Designing an antibody Fv against a bacterial argininosuccinate lyase

The target is a bacterial protein annotated as argininosuccinate lyase, possibly a single domain of it. Its site is a patch of loops and neighbouring strands, with small residues and exposed backbone alongside a few charged side chains.

Target sequence: MRAIPALKGGLFVLLAISASAGPALAEDLTFTLNNATGAAVTEFYLSPANVDDWEENLLGNDALPAGTATDVTVADGRTTCLYDIKTVFKDGDEVDDRGIDLCQLGAYTIHE

Starting design: VH: EVQLVESGGGLVQPGGSLRLSCAASGFTFGDYEMNWVRQAPGKGLEWVSYISPEGKRTYYADSVKGRFTISRDNAKNSLYLQMNSLRAEDTAVYYCARLTLYETPTQFFFGLDYWGQGTLVTVSS VL: DIVMTQSPLSLPVTPGEPASISCRSSQSLLFSNGNILLDWYLQKPGQSPQLLIYLASNRFSGVPDRFSGSGSGTDFTLKISRVEAEDVGVYYCMQQYWDITFGQGTRLEIK

Predicted starting complex, target first:
């Protein structure tokens, strides 16, 4: 029972309007990216867990300000669920988070 | 019962150095981003510096970059500002302020919710 | 840097009358999630600043409902529907889109 903020409105989950990171349909993965730090995030990257290919910055030219959230879509055509995550803050500091199951997550939170 | 108490202000000559301290109590200091904000006499608020909870990330206003260093000692519940190469325009009351993430049912936001009483720094020949 | 510009810088008001304070940013503070990253602070005489309004229009805990905020991506307004004596002080807008920047302040005074 620890884990799923999206189940907080359990009755309304059946009416879920947000694109969850649902697996199953070979569709794009979508999840909410939350910046719960006091520092703007300037770059955000994914790589399939066994690839080490960071591809393009998923934030584009727009930063993710402190205390904000945005929807991220993984449109790489893959069916894999496990990704490595690289987060870059405005000071250039990089933080890696490995082996994240994006099919089971409705949200990923950057925290201190 | 959250308290922030600044100290270390005083009179210093231009080109001198001064170290400010901020003692925190009533909360888990190491869980919070901290800031310094200053106010010149009769003037408005100017953000000075930011430090992350573990101290890994620091940011500075352009007016103080290269001269000021923010630091923290979480074991001592203390925030610091080392000020070097001081100038007359650095004369101000210096506040430490806590940056807190709030969650409502619909959103998050950060706010500077607790401030100390301030400590006066005067840079004068 | 994002420049925050307030007007007026001084605002004398008769008690019981409304007050309106403007703030303008040099670039949009509207983030793509719909949030406007603009806050308002009040510094009462002899006190440290206190948070009034977050995300342009939301009252912080304990703030009276005579305070309201509104705005677009670059133009923002703080209104007090009926000014009271305890509302005296300097009002600052602040952006958090990139770093933190305050406006110059608007000093509200009783005529």
């Amino acid at each position: 029972m620890r884990a799923i903020p999206a189940l907080k409105g359990g009755l309304f989950v059946l009416l879920a309007i947000s694109a969850s990171a649902g697996p199953a349909l070979a569709e794009d993965l979508t999840f909410t990216l939350n910046n719960a730090t006091g520092a703007a995030v300037t770059e955000f990257y994914l790589s399939p867990a066994n690839v080490d290919d960071w591809e393009e910055n998923l934030l584009g030219n727009d930063a993710l300000p402190a205390g904000t959230a945005t929807d991220v879509t993984v449109a790489d055509g893959r069916t894999t669920c496990l990704y490595d995550i690289k987060t870059v803050f405005k000071d250039g500091d990089e933080v890696d988070d490995r082996g994240i199951d994006l099919c089971q997550l409705g949200a990923y939170t950057i925290h201190e | 019962e959250v308290q922030l108490v600044e100290s270390g202000g005083g009179l210093v000559q231009p080109g001198g150095s001064l170290r400010l301290s901020c003692a925190a109590s009533g909360f888990t200091f190491g869980d919070y981003e901290m800031n310094w904000v200053r106010q010149a006499p009769g003037k408005g608020l100017e953000w000075v510096s930011y430090i992350s909870p573990e101290g890994k990330r620091t940011y500075y206003a352009d007016s103080v970059k290269g001269r000021f260093t923010i630091s923290r000692d979480n074991a001592k519940n203390s925030l610091y500002l080392q000020m070097n190469s001081l100038r007359a325009e650095d004369t101000a009351v210096y506040y430490c302020a806590r940056l807190t993430l709030y969650e409502t049912p619909t959103q998050f936001f950060f706010g500077l919710d607790y401030w100390g009483q301030g400590t006066l720094v005067t840079v004068s020949s | 840097d994002i420049v925050m510009t307030q007007s007026p810088l001084s605002l004398p008001v008769t008690p019981g009358e409304p007050a309106s304070i403007s703030c303008r940013s040099s670039q949009s503070l509207l983030f793509s999630n719909g949030n406007i990253l603009l806050d308002w602070y009040l510094q009462k005489p002899g006190q440290s600043p206190q948070l009034l309004i977050y995300l342009a229009s939301n009252r912080f805990s304990g703030v009276p409902d005579r305070f309201s905020g509104s705005g677009s991506g670059t133009d923002f307004t703080l209104k007090i529907s009926r000014v009271e004596a305890e509302d005296v002080g300097v009002y600052y807008c602040m952006q958090q889109y990139w770093d933190i920047t305050f406006g110059q302040g608007t000093r509200l005074e009783i005529k």

All structures and binding outcomes here are computed, and none is measured in an experiment. Numbering runs sequentially along each chain rather than by an antibody scheme. Binder residues carry VH or VL, and residues without a prefix are the target's.

VL N33, in CDR-L1, only grazes T68 and A69. Compared with the starting design, does VL N33D improve predicted binding? Yes, it does, and the variant becomes the current lead. The aspartate hydrogen-bonds to the backbone of A69, and VH F108 gains packing against N34 and G67. A carboxylate is a good acceptor for a backbone NH, which probably helps anchor the loop.

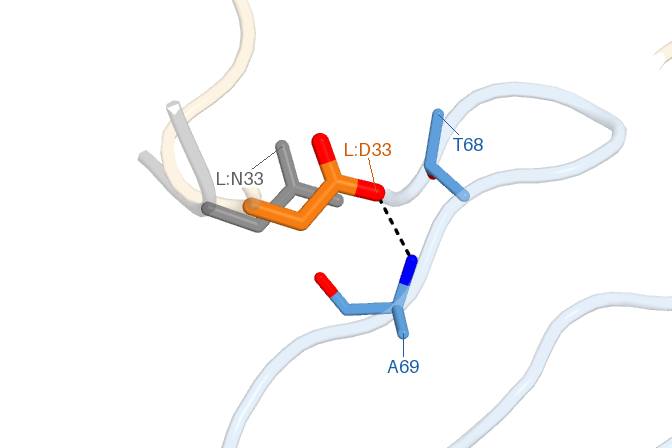
VL N33D beside T68 and A69, with the old side chain gray, the new one orange and target residues blue. These views use one predicted model apiece and draw its polar contacts as dashes; a bond that most other predictions lack is treated as absent in the text.

VH L99, at the base of CDR-H3, lightly brushes G38. Does VH L99T reduce predicted affinity? Yes, sharply. The model finds no reliable pose. So faint a contact cannot explain the loss, though a short, branched threonine may support the loop poorly.

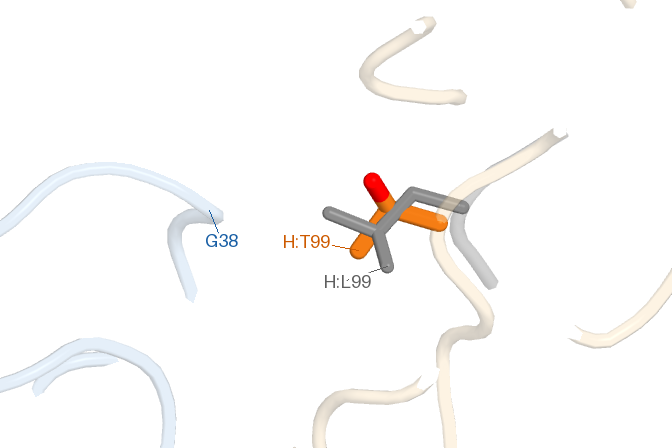
VH L99T near G38, laid onto the earlier design's pose.

VH T58 makes no lasting contact, VH F108 rests on N34 and G67, and VL F31 lies against L64, P65 and T68. Does VH T58S + VH F108M + VL F31Y help, hurt or make no difference? It helps in the prediction, and all three substitutions are carried forward. The tyrosine keeps the ring's packing and adds a hydrogen bond to the A63 backbone. The methionine retains G67, the serine stays uninvolved, and VH Y50 picks up A39. The new bond is a plausible contributor, but the credit cannot be divided.

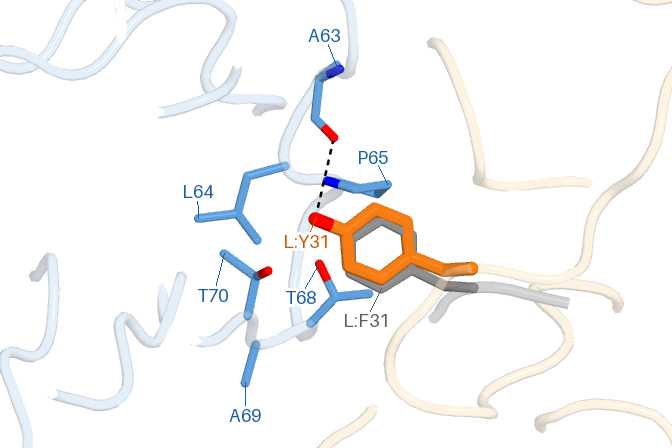
VL F31Y with A63, L64, P65 and T68.

With VH L99 skimming G38 and VL Y31 holding A63, L64, P65 and T68, would VH L99R + VL Y31H disrupt binding? Yes, predicted binding falls steeply. The arginine bonds to the G38 backbone, while the histidine trades A63 and L64 for a bond to the A69 backbone. The pose shifts, parting VH Y50 from A39 and VH F110 from A36. The new hydrogen bonds apparently do not make up for the disturbed fit.

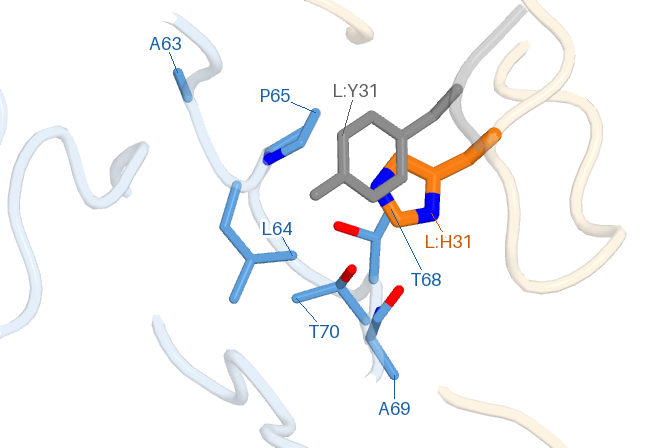
VL Y31H among A63, P65, T68 and A69.

VH E33 packs against G38 and bonds to its backbone but lies near the like charge of E112, while VH L99 hardly reaches G38. Does VH E33D + VH L99W bind better than the current lead? Yes, the prediction improves, and this pair is kept. Tryptophan takes over both the packing and the hydrogen bond at G38. The shorter aspartate lets go of G38 but remains near E112, and VL D33 loses packing on T68. A broad ring probably suits the backbone that glycine leaves exposed, though neither substitution is tested alone.

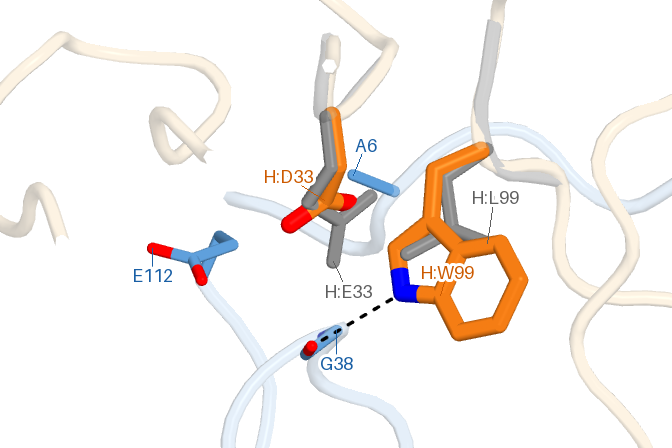
VH E33D + VH L99W near G38 and E112, with the old binder laid onto the new pose.

In CDR-H2, VH R57 leans on F89 and forms salt bridges with D93 and E112, while VH Y59 covers A39, K90 and D91. Does VH R57D + VH Y59T lower predicted affinity? Yes, drastically, leaving no dependable pose. Aspartate would face acidic partners that repel it, and threonine is probably too small to replace the ring.

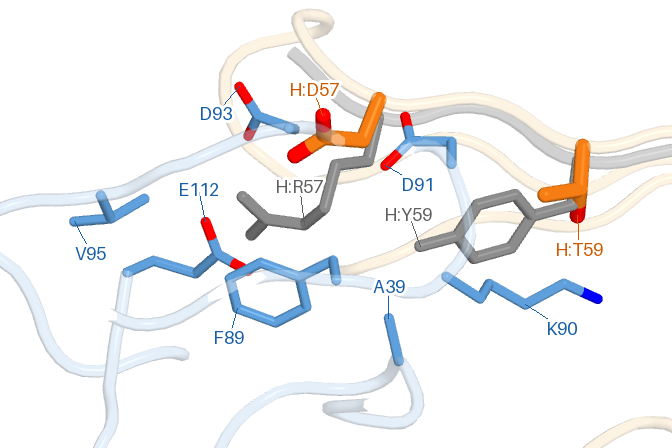
VH R57D + VH Y59T near F89, K90, D93 and E112, laid onto the earlier design's pose.

In the current lead, VH L101 packs against A36 and pairs its backbone with that of I4, and VL F60 touches M1. How does VH L101K + VL F60Y rate? It hurts badly in the model. The lysine loses the I4 bond and scarcely meets A36, and the tyrosine leaves M1. VH D31 and VH Y32 also release P5, and new bonds from VH S52 and VH E54 to E112 do not compensate. Both substitutions add polarity at nonpolar contacts, which may loosen the target's N-terminal segment.

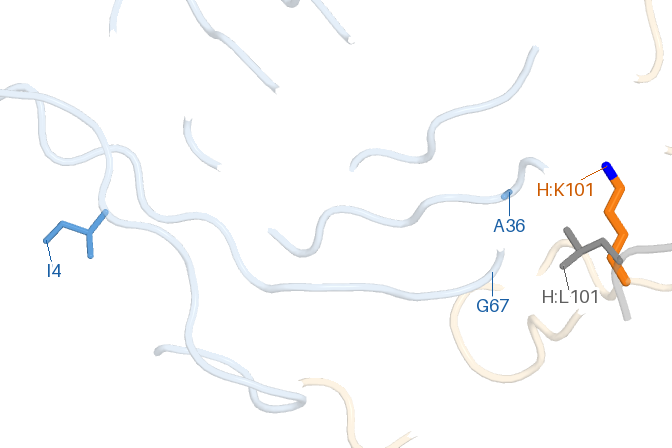
VH L101K with I4, A36 and G67.

VH F109, in CDR-H3, also sits against M1. Would VH F109V disrupt binding? Yes, predicted binding weakens. Valine makes only glancing contact with M1 and G67. Since it too is hydrophobic, the likely shortfall is the reach and surface of the ring.

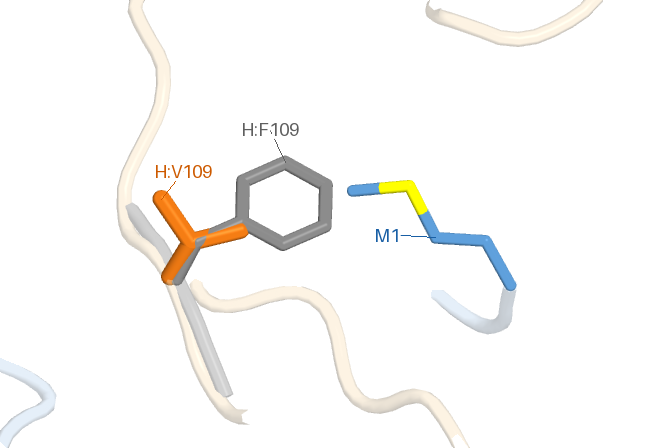
VH F109V beside M1.

VH R57 bridges to D93 and E112 and packs against F89. Does VH R57A improve on the current lead? No, predicted binding is far worse, and the model cannot place the binder with confidence. Alanine introduces no repulsive charge, so losing the arginine is enough, probably because its charge and length both serve this acidic patch.

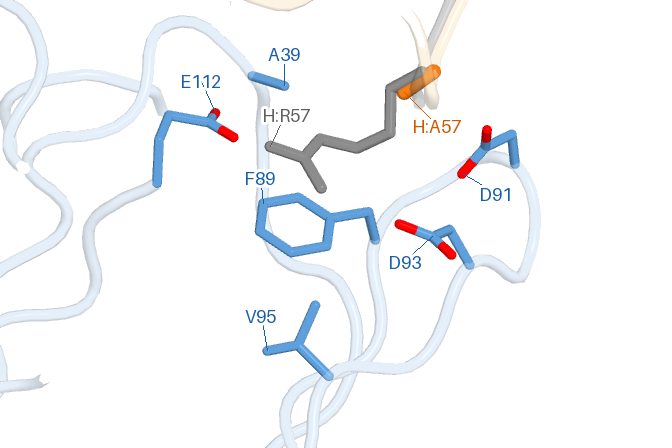
VH R57A near F89, D93 and E112, laid onto the earlier design's pose.

VH Y32 rests on P5, and VL L37 on P65 and T68. Does VH Y32W + VL L37I reduce predicted affinity? Yes, greatly. The tryptophan finds no steady partner, and the isoleucine only brushes T68. The pose moves, with VH D31 leaving P5 and A6 as VH S52 and VH E54 engage E112. Both substitutions are conservative, so shape may matter closely against these rigid prolines.

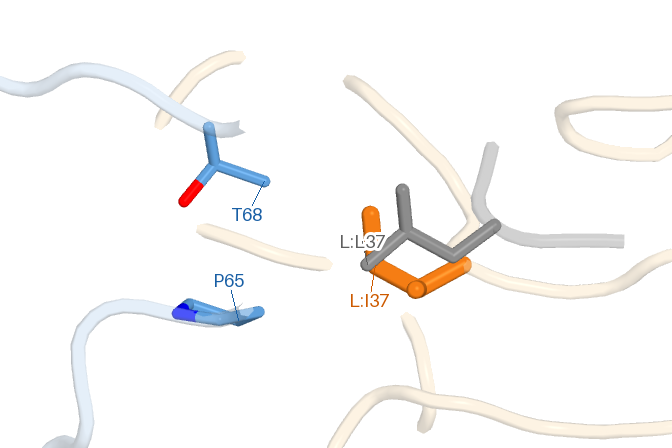
VL L37I with P65 and T68.

VH E54 grazes K8, VH W99 covers and bonds to G38, and VL Y31 grips A63, L64, P65 and T68. Is VH E54R + VH W99R + VL Y31H helpful, harmful or neutral? It is predicted to be harmful. VH R54 has no stable contact, VH R99 preserves both interactions with G38, and VL H31 keeps only P65 and T68. Packing on M1, I4 and A6 is lost elsewhere. Those losses may explain the decline, but they cannot be traced to one substitution.

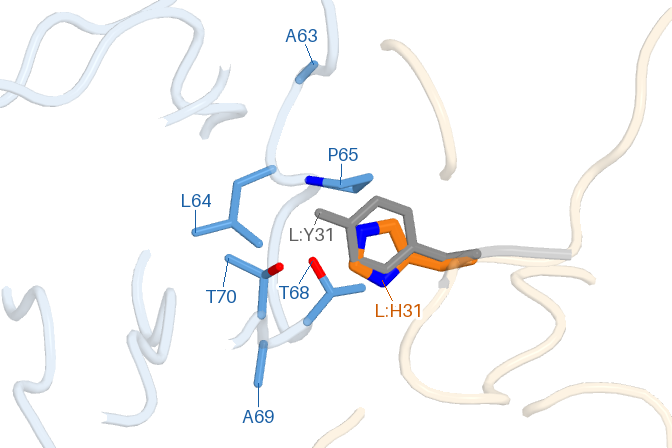
VL Y31H with A63, L64, P65 and T68.

VH D33 sits near E112, and VL F60 packs against M1. Would VH D33E + VL F60Y disrupt binding? Yes, the modelled binding declines. Glutamate regains its packing and hydrogen bond at G38, still close to the like charge, but the tyrosine again loses M1, and contacts with A3, P5 and A6 slip. As in round 7, VL F60Y accompanies a looser N-terminal segment, which makes it a suspect without isolating it.

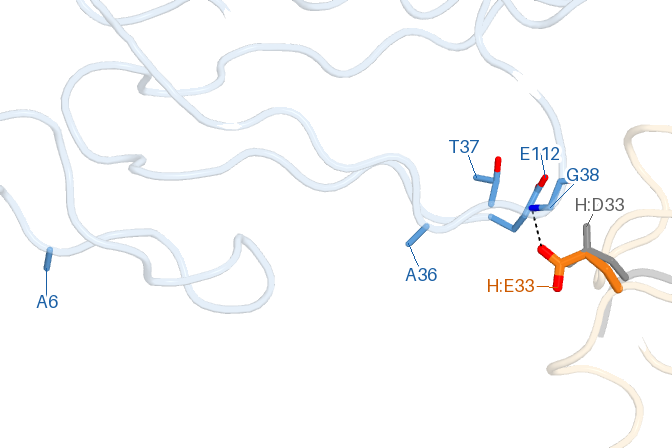
VH D33E with G38 and E112.

VH Y50 lies over G38 and A39, and the framework residue VL Y54 meets M1. Is predicted binding stronger with VH Y50L + VL Y54Q? No, it is much weaker. Leucine hardly reaches G38, glutamine loses M1, and CDR-H1 gives up contacts with P5 and A6. The flat rings probably supply surface that neither replacement can match.

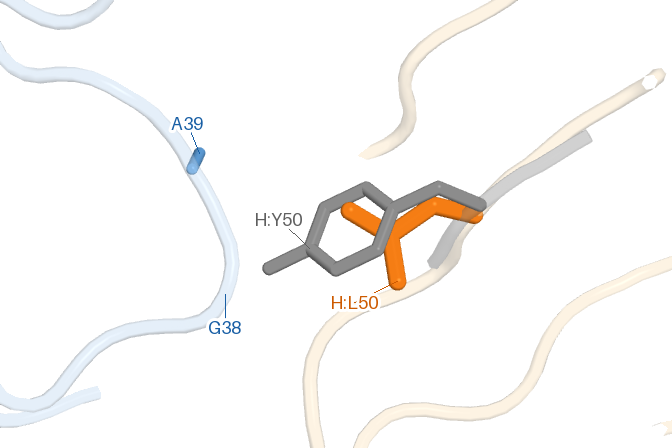
VH Y50L beside G38 and A39.

VL Y31 bonds to the A63 backbone and packs against L64, P65 and T68. Does VL Y31Q reduce predicted affinity? No, it leaves it about the same, and the current lead stays. Glutamine keeps P65 and T68 and bonds to the A69 backbone instead, while VL S32 gains a bond to T70 and VH E54 packs against K8. These gains seem to offset the losses, so neither the ring nor the A63 bond appears essential.

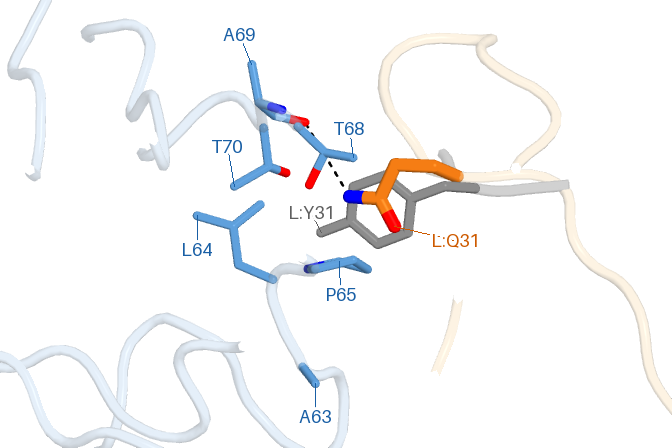
VL Y31Q among A63, P65, T68, A69 and T70.

VH L101 engages I4 and A36, VH Y102 spreads across M1, R2 and A3, and VL S32 just reaches T70. What is the verdict on VH L101M + VH Y102I + VL S32F? It hurts predicted binding severely, and no trustworthy pose emerges. Reshaping CDR-H3 may unseat the N-terminal segment, or phenylalanine may crowd T70, but there are no contacts to decide between these explanations.

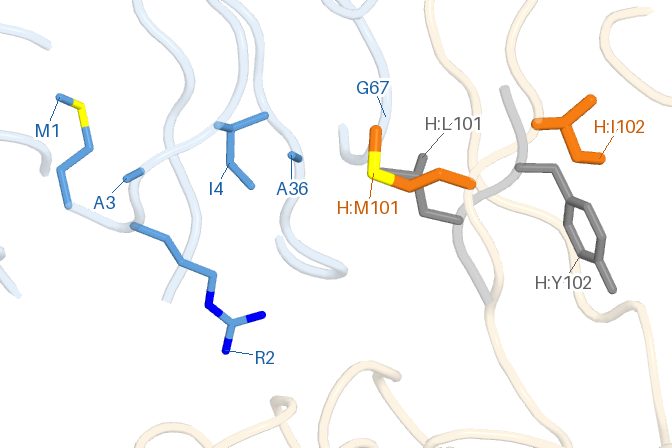
VH L101M + VH Y102I with M1, R2, A3, I4 and A36.

VH W99 packs against and bonds to G38, and VH M108 lies on G67. Would VH W99R + VH M108L disrupt binding? Yes, the predicted loss is large. Arginine maintains the G38 interactions, but leucine nearly loses G67, and VH Y50 and VH F110 slip from A39 and A36. Those two contacts also vanish with VH R99 in round 4, suggesting that arginine can satisfy G38 while unsettling its neighbours.

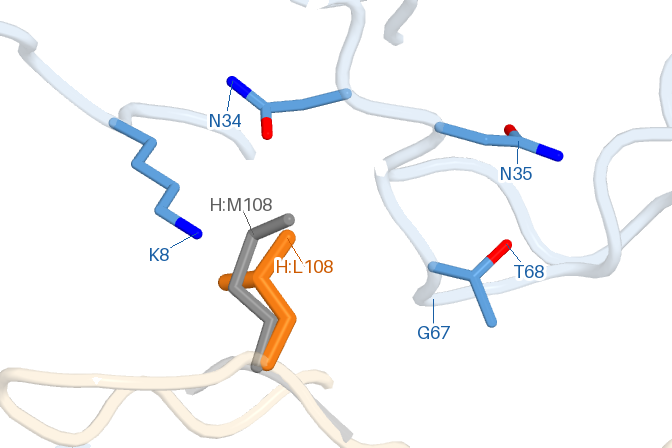
VH M108L near N34 and G67.

The best design overall comes from round 5. It carries VH E33D + T58S + L99W + F108M and VL F31Y + N33D, and it is predicted to bind far better than the start, with a confidently modelled interface.

Final design: VH: EVQLVESGGGLVQPGGSLRLSCAASGFTFGDYDMNWVRQAPGKGLEWVSYISPEGKRSYYADSVKGRFTISRDNAKNSLYLQMNSLRAEDTAVYYCARWTLYETPTQMFFGLDYWGQGTLVTVSS VL: DIVMTQSPLSLPVTPGEPASISCRSSQSLLYSDGNILLDWYLQKPGQSPQLLIYLASNRFSGVPDRFSGSGSGTDFTLKISRVEAEDVGVYYCMQQYWDITFGQGTRLEIK

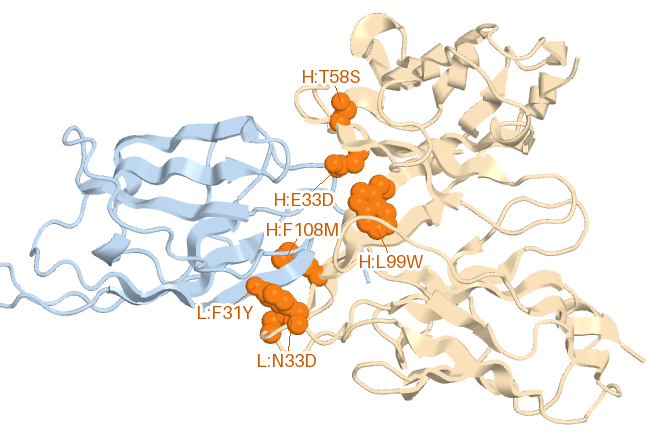
The final complex, with the target pale blue, the binder pale orange and side chains that differ from the start as orange spheres.

The predictions favor a long, positive side chain at VH 57, facing D93 and E112. Around A36 to A39 they favor broad aromatics: VH W99, which also bonds to the G38 backbone, and VH Y50, supported by VH Y59 and VH F110. Along the N-terminal segment, the preferred design pairs backbones through VH D31, VH L101 and VH E103, and surrounds M1 with the rings of VH Y102, VH F109, VL Y54 and VL F60.

On the stretch from A63 to A69, the predictions favor aspartate at VL 33, leucine at VL 37, and tyrosine or glutamine at VL 31 to combine packing with a backbone hydrogen bond. VL W98 and VL D99 hold K90 in the model but are never varied.

The clearest things to avoid are removing VH R57, shrinking VH F109 and placing threonine at VH 99. Arginine at VH 99, histidine at VL 31 and tyrosine at VL 60 are also suspect, though seen only in combinations. Throughout, the predictions favor a new hydrogen bond only when the surrounding packing survives.